Researcher: The target is an HNH domain-containing protein from a marine sediment metagenome.

Its sequence is: MIPKPKKPKTKIYEPNIKTSLLDAKFSEVIRRRAIQKDNGDTFPAWKLLQCSHFIGRAKKSVRWDEDNASGLCGGCHMYFTAHPDEHTEFFKDRLGDKFDLLQARKHQIKPDKYLIYLHLDELLLECKKRIKEME

The starting minibinder is: QSYIELEMLKIVSISSISLTEILLRKAAKESGDPEIKELAEKVIEAMKNTLNPQEKGEKLIKEHFSR

Predicted structure:
Amino acid sequence: MIPKPKKPKTKIYEPNIKTSLLDAKFSEVIRRRAIQKDNGDTFPAWKLLQCSHFIGRAKKSVRWDEDNASGLCGGCHMYFTAHPDEHTEFFKDRLGDKFDLLQARKHQIKPDKYLIYLHLDELLLECKKRIKEME
Amino acid sequence: QSYIELEMLKIVSISSISLTEILLRKAAKESGDPEIKELAEKVIEAMKNTLNPQEKGEKLIKEHFSR
């Protein structure tokens, strides 16, 4: 007879939408943002871009943060993967004073680290609104 | 503590500032209270411009409701 210790009340949330769906729409926002306007071509230029994250996608605090992503051509994206110091300078130049603010958001940790999973549908809705405004 | 204060405190504890911004505006809209709308915009702006967003958001909300 050994009483079990009381389990901590840790809530594990499941994503309320597929994260791959949100990733796809977020990528579209980032790639469209990199192109100021459609030049009338039959193939939209944003479809040629890739969404490049500065801080890796495992960091949920910044995975869908627009300051953490840039629309890059495939060659530039591959180059920065091979040259991480230059990748860092690229984001520092782009973000200016916001670079340190982004890095601080990377370290924001709460005990309930999956709380964002309850609200991914709200992020998706915002991405869809942004896309409509850019079309 | 009022229900709106507790709700806003829960929202600013979320680690994603993009999501915090969306949810604070949603809660303020649903409250129908212009004072809460003004507080929400103040909190969002402050959290975007600090190295300690969750701490800053919590502080501002608690200060508002303690006055």

Where does it sit?

Modeller: Against a mostly helical surface, where the target's hydrophobic L115, I116 and L123 lie among polar residues such as H119 and E122. All structures and binding outcomes here are computed predictions, not measurements.

Researcher: What happens with L23→F in the binder's second helix?

Modeller: The mutant scores far below the starting design. Leucine rests against target H119, whereas phenylalanine leaves the binder without a reliable placement. The rigid ring may be too bulky here.

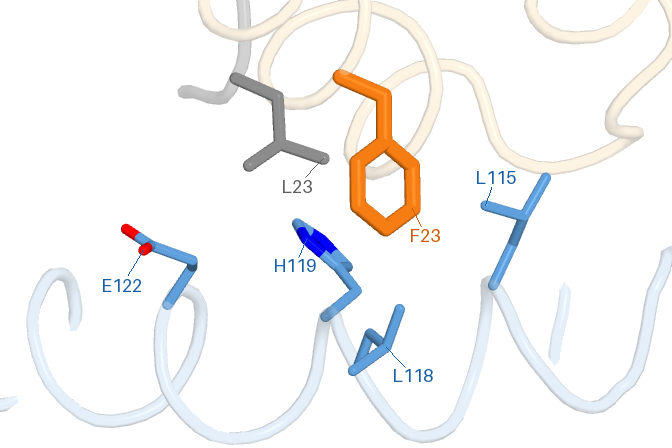
L23→F near target H119 and E122, with the old side chain gray, the new one orange and target residues blue. Each close-up shows one of several predicted models, with close polar atoms joined by dashes; the text counts only contacts that most of the models share.

Researcher: And L19→H, in the same helix?

Modeller: It also scores far below the start. Leucine nestles among target I116, H119 and L123. With histidine, the binder adopts a different pose and this residue meets target C76. A polar ring probably suits the original, largely hydrophobic patch poorly.

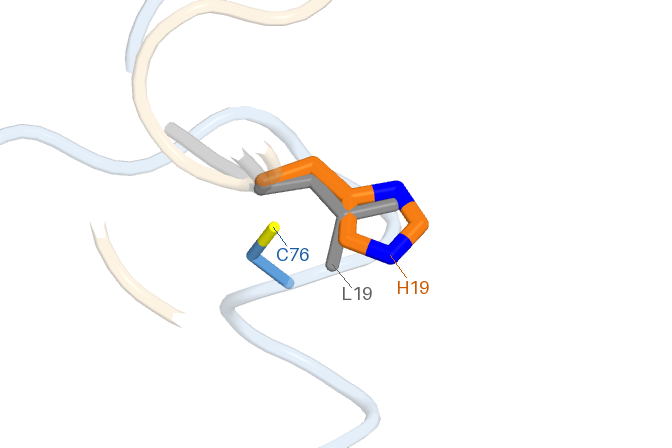
L19→H beside target C76, with the old binder laid onto the new pose.

Researcher: What about Q54→R, in the fourth helix?

Modeller: That scores about level with the start, so glutamine stays. It leans on target Q108, while arginine finds no lasting partner, suggesting that this contact is dispensable.

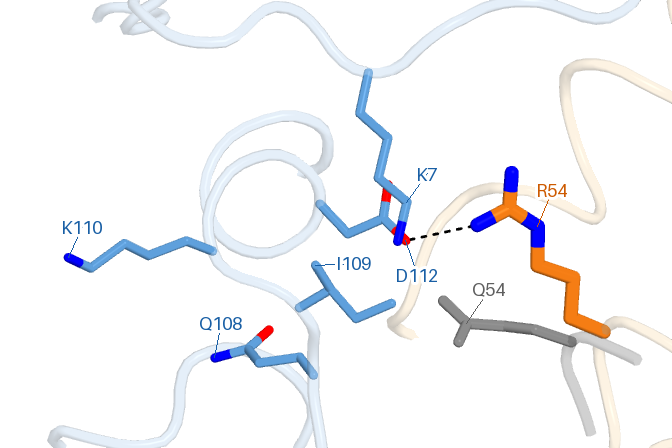
Q54→R with target Q108, I109, K110 and D112.

Researcher: Does N52→H, in the nearby loop, change anything?

Modeller: The mutant scores much like the start and is not kept. Neither side chain holds a contact with the target, which may explain the indifference.

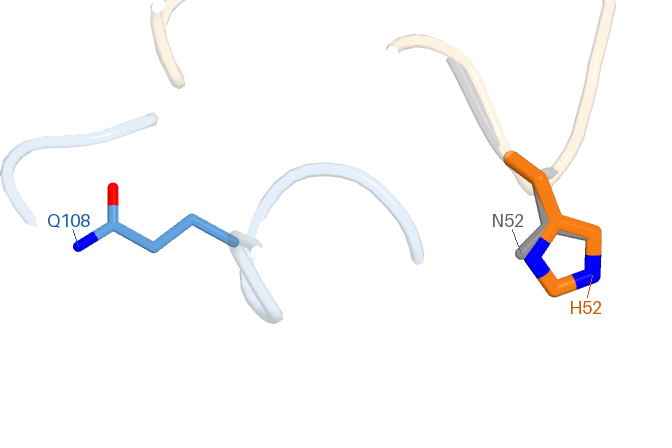
N52→H near target Q108.

Researcher: How does S18→D fare, in the second helix?

Modeller: Far below the starting design. Serine only grazes target W64, D65 and L123, and with aspartate the binder's position becomes uncertain. Repulsion from the negatively charged target D65 is a plausible cause.

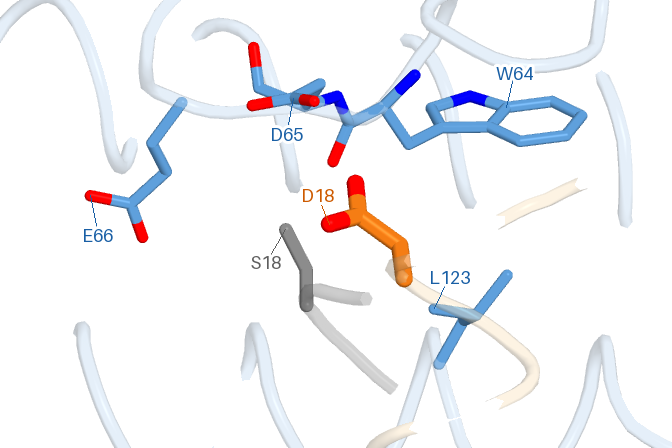
S18→D with target W64, D65, E66 and L123.

Researcher: And S15→H, in the loop before that helix?

Modeller: This scores far below the start too. Serine fits against target S61 and Q108, but histidine retains only Q108. The larger side chain may keep the loop from settling closely.

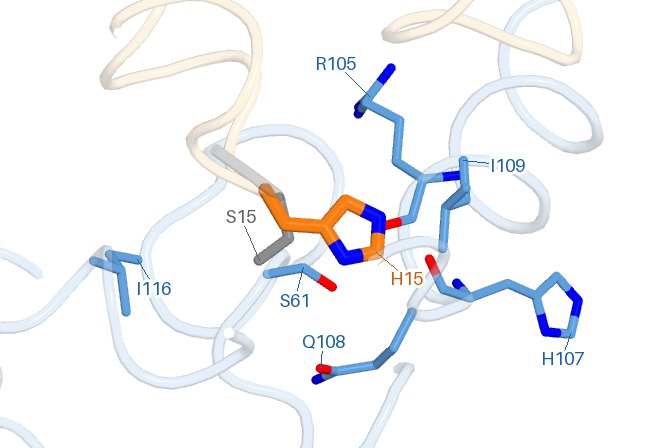
S15→H among target S61, Q108 and I116.

Researcher: What does I17→V do, early in the second helix?

Modeller: It scores on a par with the start, which remains the best design so far. Both branched side chains touch target R105. Binder S15 gains a backbone hydrogen bond to target Q108, and binder S16 reaches target S61, without a net benefit.

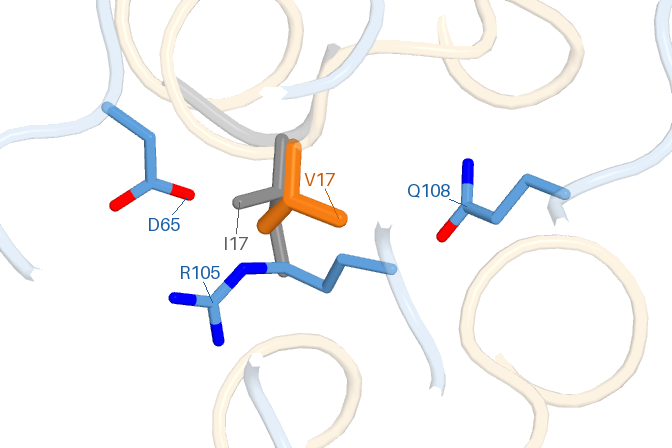
I17→V with target D65, R105 and Q108.

Researcher: Back at position 23, what about L23→T?

Modeller: Threonine scores far below the original leucine. The contact with target H119 gives way to an unreliable pose. Since both a small polar residue and a large aromatic one fare badly, leucine's particular shape and greasiness seem to matter.

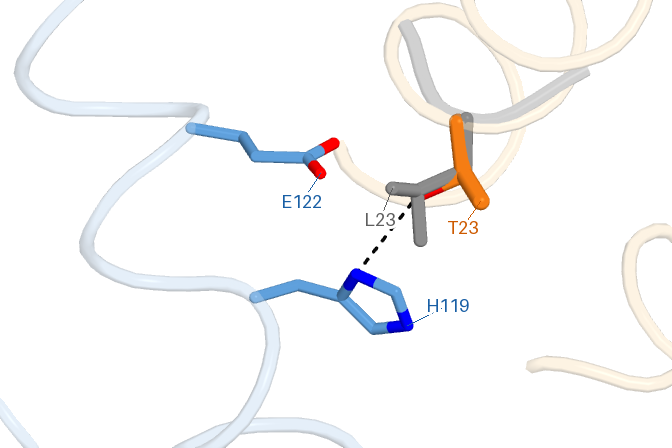
L23→T beside target H119 and E122.

Researcher: And S18→R?

Modeller: It scores above the start and becomes the best design so far. Where serine made only glancing contacts, arginine lies against target L123 and forms a salt bridge with target E126. A long, positive side chain appears to suit this acidic neighbourhood, which also fits the poor result with aspartate.

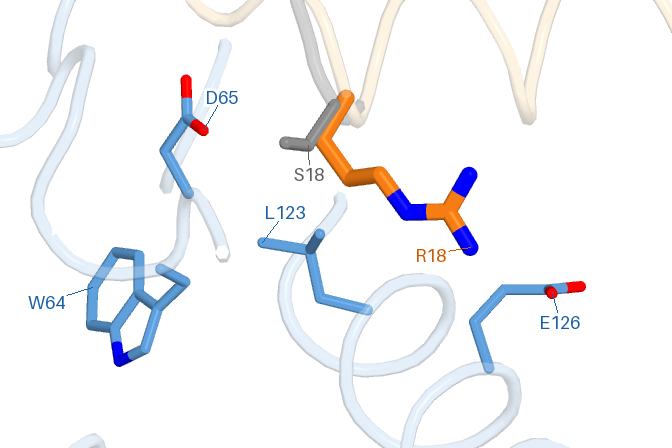
S18→R with target W64, D65, L123 and E126.

Researcher: With R18 in place, what does K48→E do in the third helix?

Modeller: The mutant scores above S18→R alone, so both swaps carry forward. Lysine brushes target L101, and glutamate brushes L101 and R105. The clearer changes are elsewhere: binder R18 leaves target L123 and E126 for a salt bridge with target D65, and binder S16 gains target S61. A negative charge may be more welcome near target R105, but the benefit could be indirect.

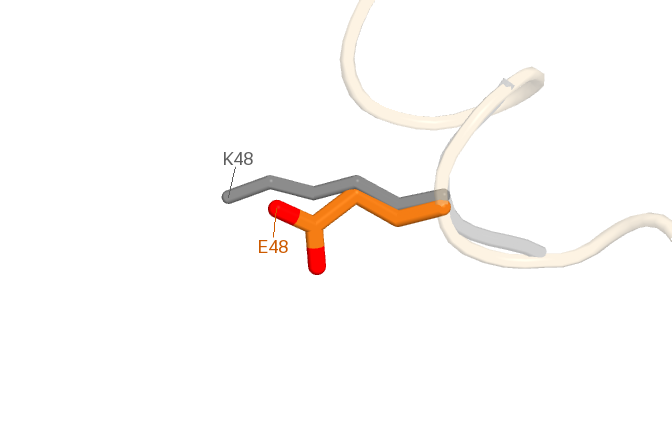
K48→E, with no target residue close enough to be drawn.

Researcher: How does Q54→S fare on that background?

Modeller: It scores far below the best design so far. Glutamine now just skims target I109, yet serine leaves no dependable pose. The contacts don't explain this, especially as arginine was tolerated here in the starting design.

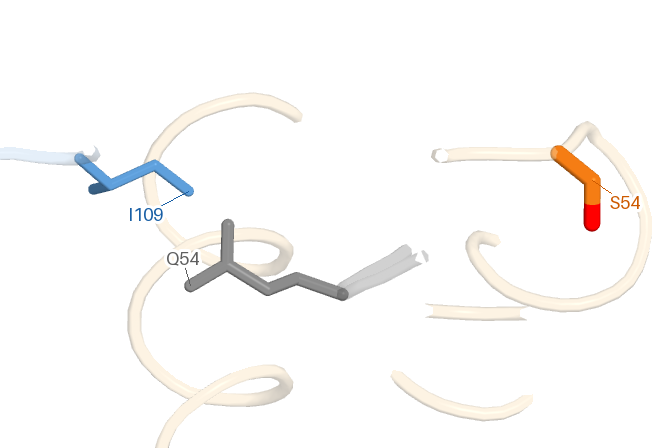
Q54→S near target I109, with the mutant laid onto the earlier design's pose.

Researcher: What about I17→L?

Modeller: Leucine scores about even with isoleucine and is not adopted. Either one meets target R105. Binder P53 and Q54 gain contact with target Q108, while binder S16 loses target S61. Binder S15 also loses the hydrogen bonds it makes to target D112 in the best design so far. These changes may offset each other.

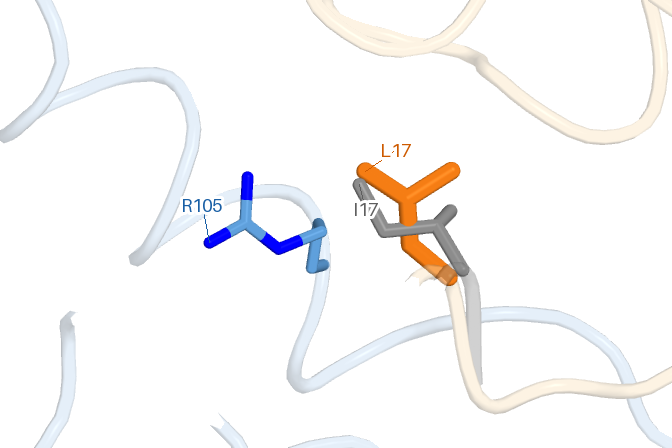
I17→L beside target R105.

Researcher: And L6→K, in the first helix?

Modeller: It scores level with the best design so far, so leucine stays. Neither residue steadily engages the target, so the added charge probably lies outside the interface.

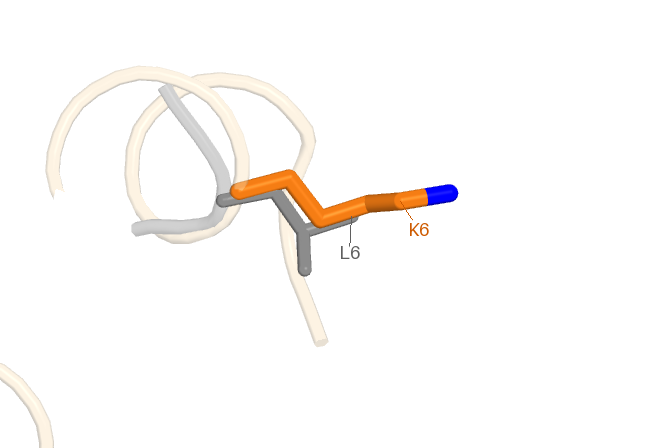
L6→K, with no target residue near enough to show.

Researcher: What comes of the loop swap L51→K?

Modeller: The mutant roughly ties with the best design so far and is set aside. Leucine touches target L101 and A104, and lysine keeps only A104. Its hydrocarbon stem may partly stand in for leucine.

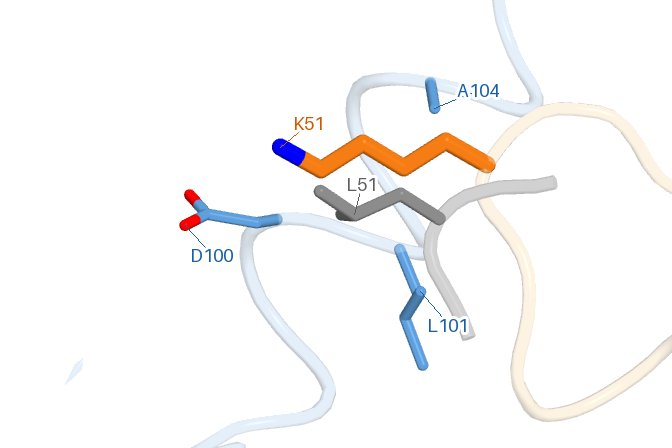
L51→K with target D100, L101 and A104.

Researcher: How about L19→V?

Modeller: That scores far below the best design so far. Valine still meets target I116, H119 and L123, but binder S15 loses its hydrogen bonds to target D112. I17→L lost those without penalty, so they are unlikely to be the whole explanation. The shorter valine may fill the patch less well, and it generally favours helices less than leucine does.

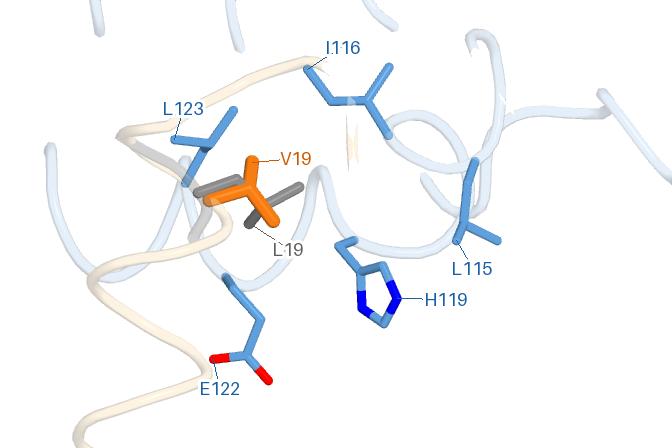
L19→V among target I116, H119 and L123.

Researcher: What does I14→V do, in the loop before the second helix?

Modeller: It scores below the best design so far. Isoleucine lies against target L115, and valine touches both L115 and I116. Binder P53 and Q54 gain target Q108, but binder S15 loses its side-chain hydrogen bond to target D112. The smaller residue may seat the loop less favourably despite the added contacts.

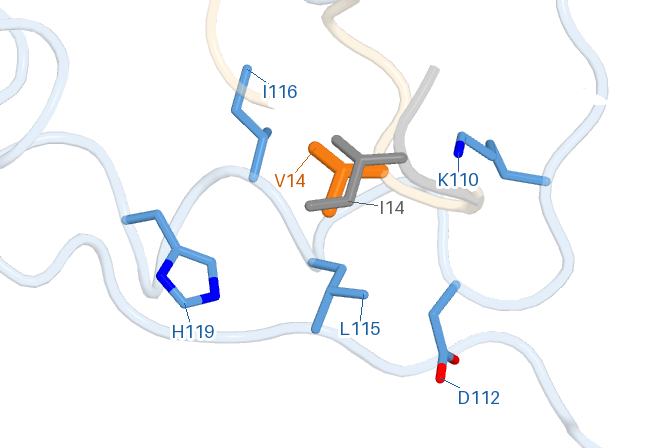
I14→V with target D112, L115 and I116.

Researcher: And I14→H?

Modeller: Histidine scores far below isoleucine. It keeps target L115 and adds target P111, and binder Q54 gains target Q108. However, binder S15 loses both its backbone and side-chain hydrogen bonds to target D112. A polar ring is probably a poorer match for this hydrophobic spot than even a shortened aliphatic chain.

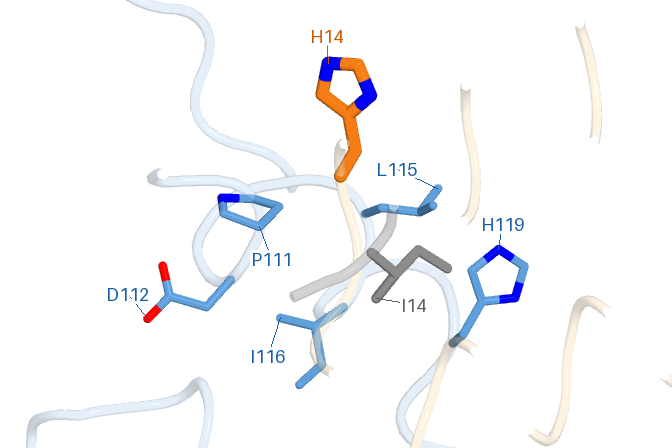
I14→H with target P111, D112 and L115.

Researcher: What does I17→V do now that the binder carries R18 and E48?

Modeller: Again it scores about the same as the best design so far, and isoleucine stays. Valine preserves the contact with target R105. Binder Q54 gains target Q108 and a hydrogen bond to the backbone of target I109, while binder S15 lets go of target D112 and binder I22 of target E122. Position 17 seems to accept several aliphatic shapes.

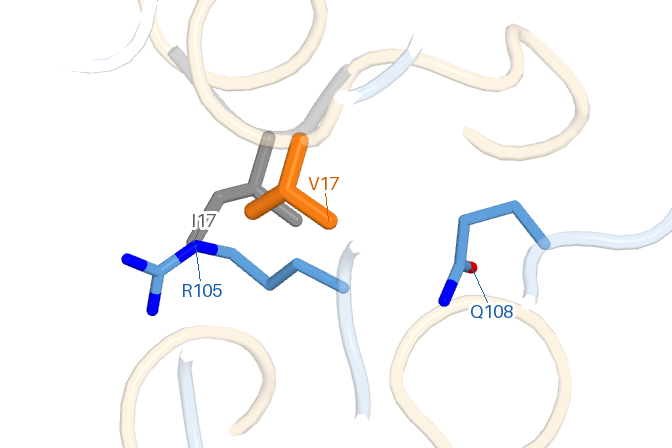
I17→V beside target R105 and Q108.

Researcher: Which design comes out best overall?

Modeller: The one carrying S18→R and K48→E, which scores above the start and has a confidently predicted interface.

Its sequence is: QSYIELEMLKIVSISSIRLTEILLRKAAKESGDPEIKELAEKVIEAMENTLNPQEKGEKLIKEHFSR

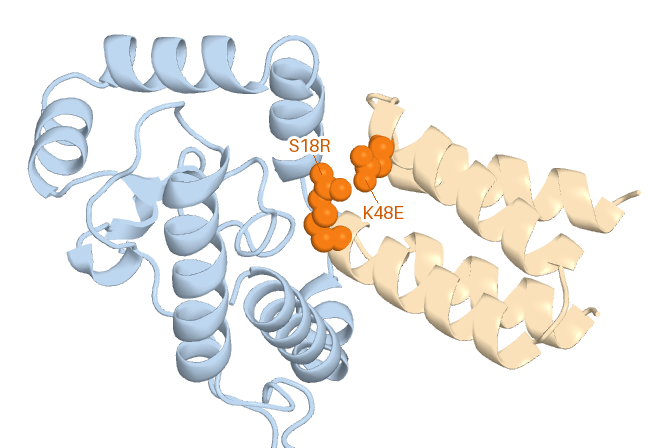
The final complex, with the target pale blue, the binder pale orange and the side chains from S18→R and K48→E as orange spheres.

Researcher: So what does this target want from a binder?

Modeller: The predictions favour a closely fitted hydrophobic centre: binder I14 against target L115, binder L19 against target I116, H119 and L123, and binder L23 against target H119 and E122. They also favour arginine at binder position 18, which ends up in salt bridges with target D65 and D67 despite the nearby positive R105, and glutamate over lysine at position 48.

Binder S15 hydrogen-bonds to target D112 and seems best kept small. Binder S16 and I22 add packing, and binder K26 pairs with target E122, though no swap tests those residues. Binder positions 6, 17, 51 and 52 tolerate the swaps tried.

In the binder, the predictions argue against resizing I14, L19 or L23 or making them polar, and against histidine at 15, aspartate at 18 and serine at 54.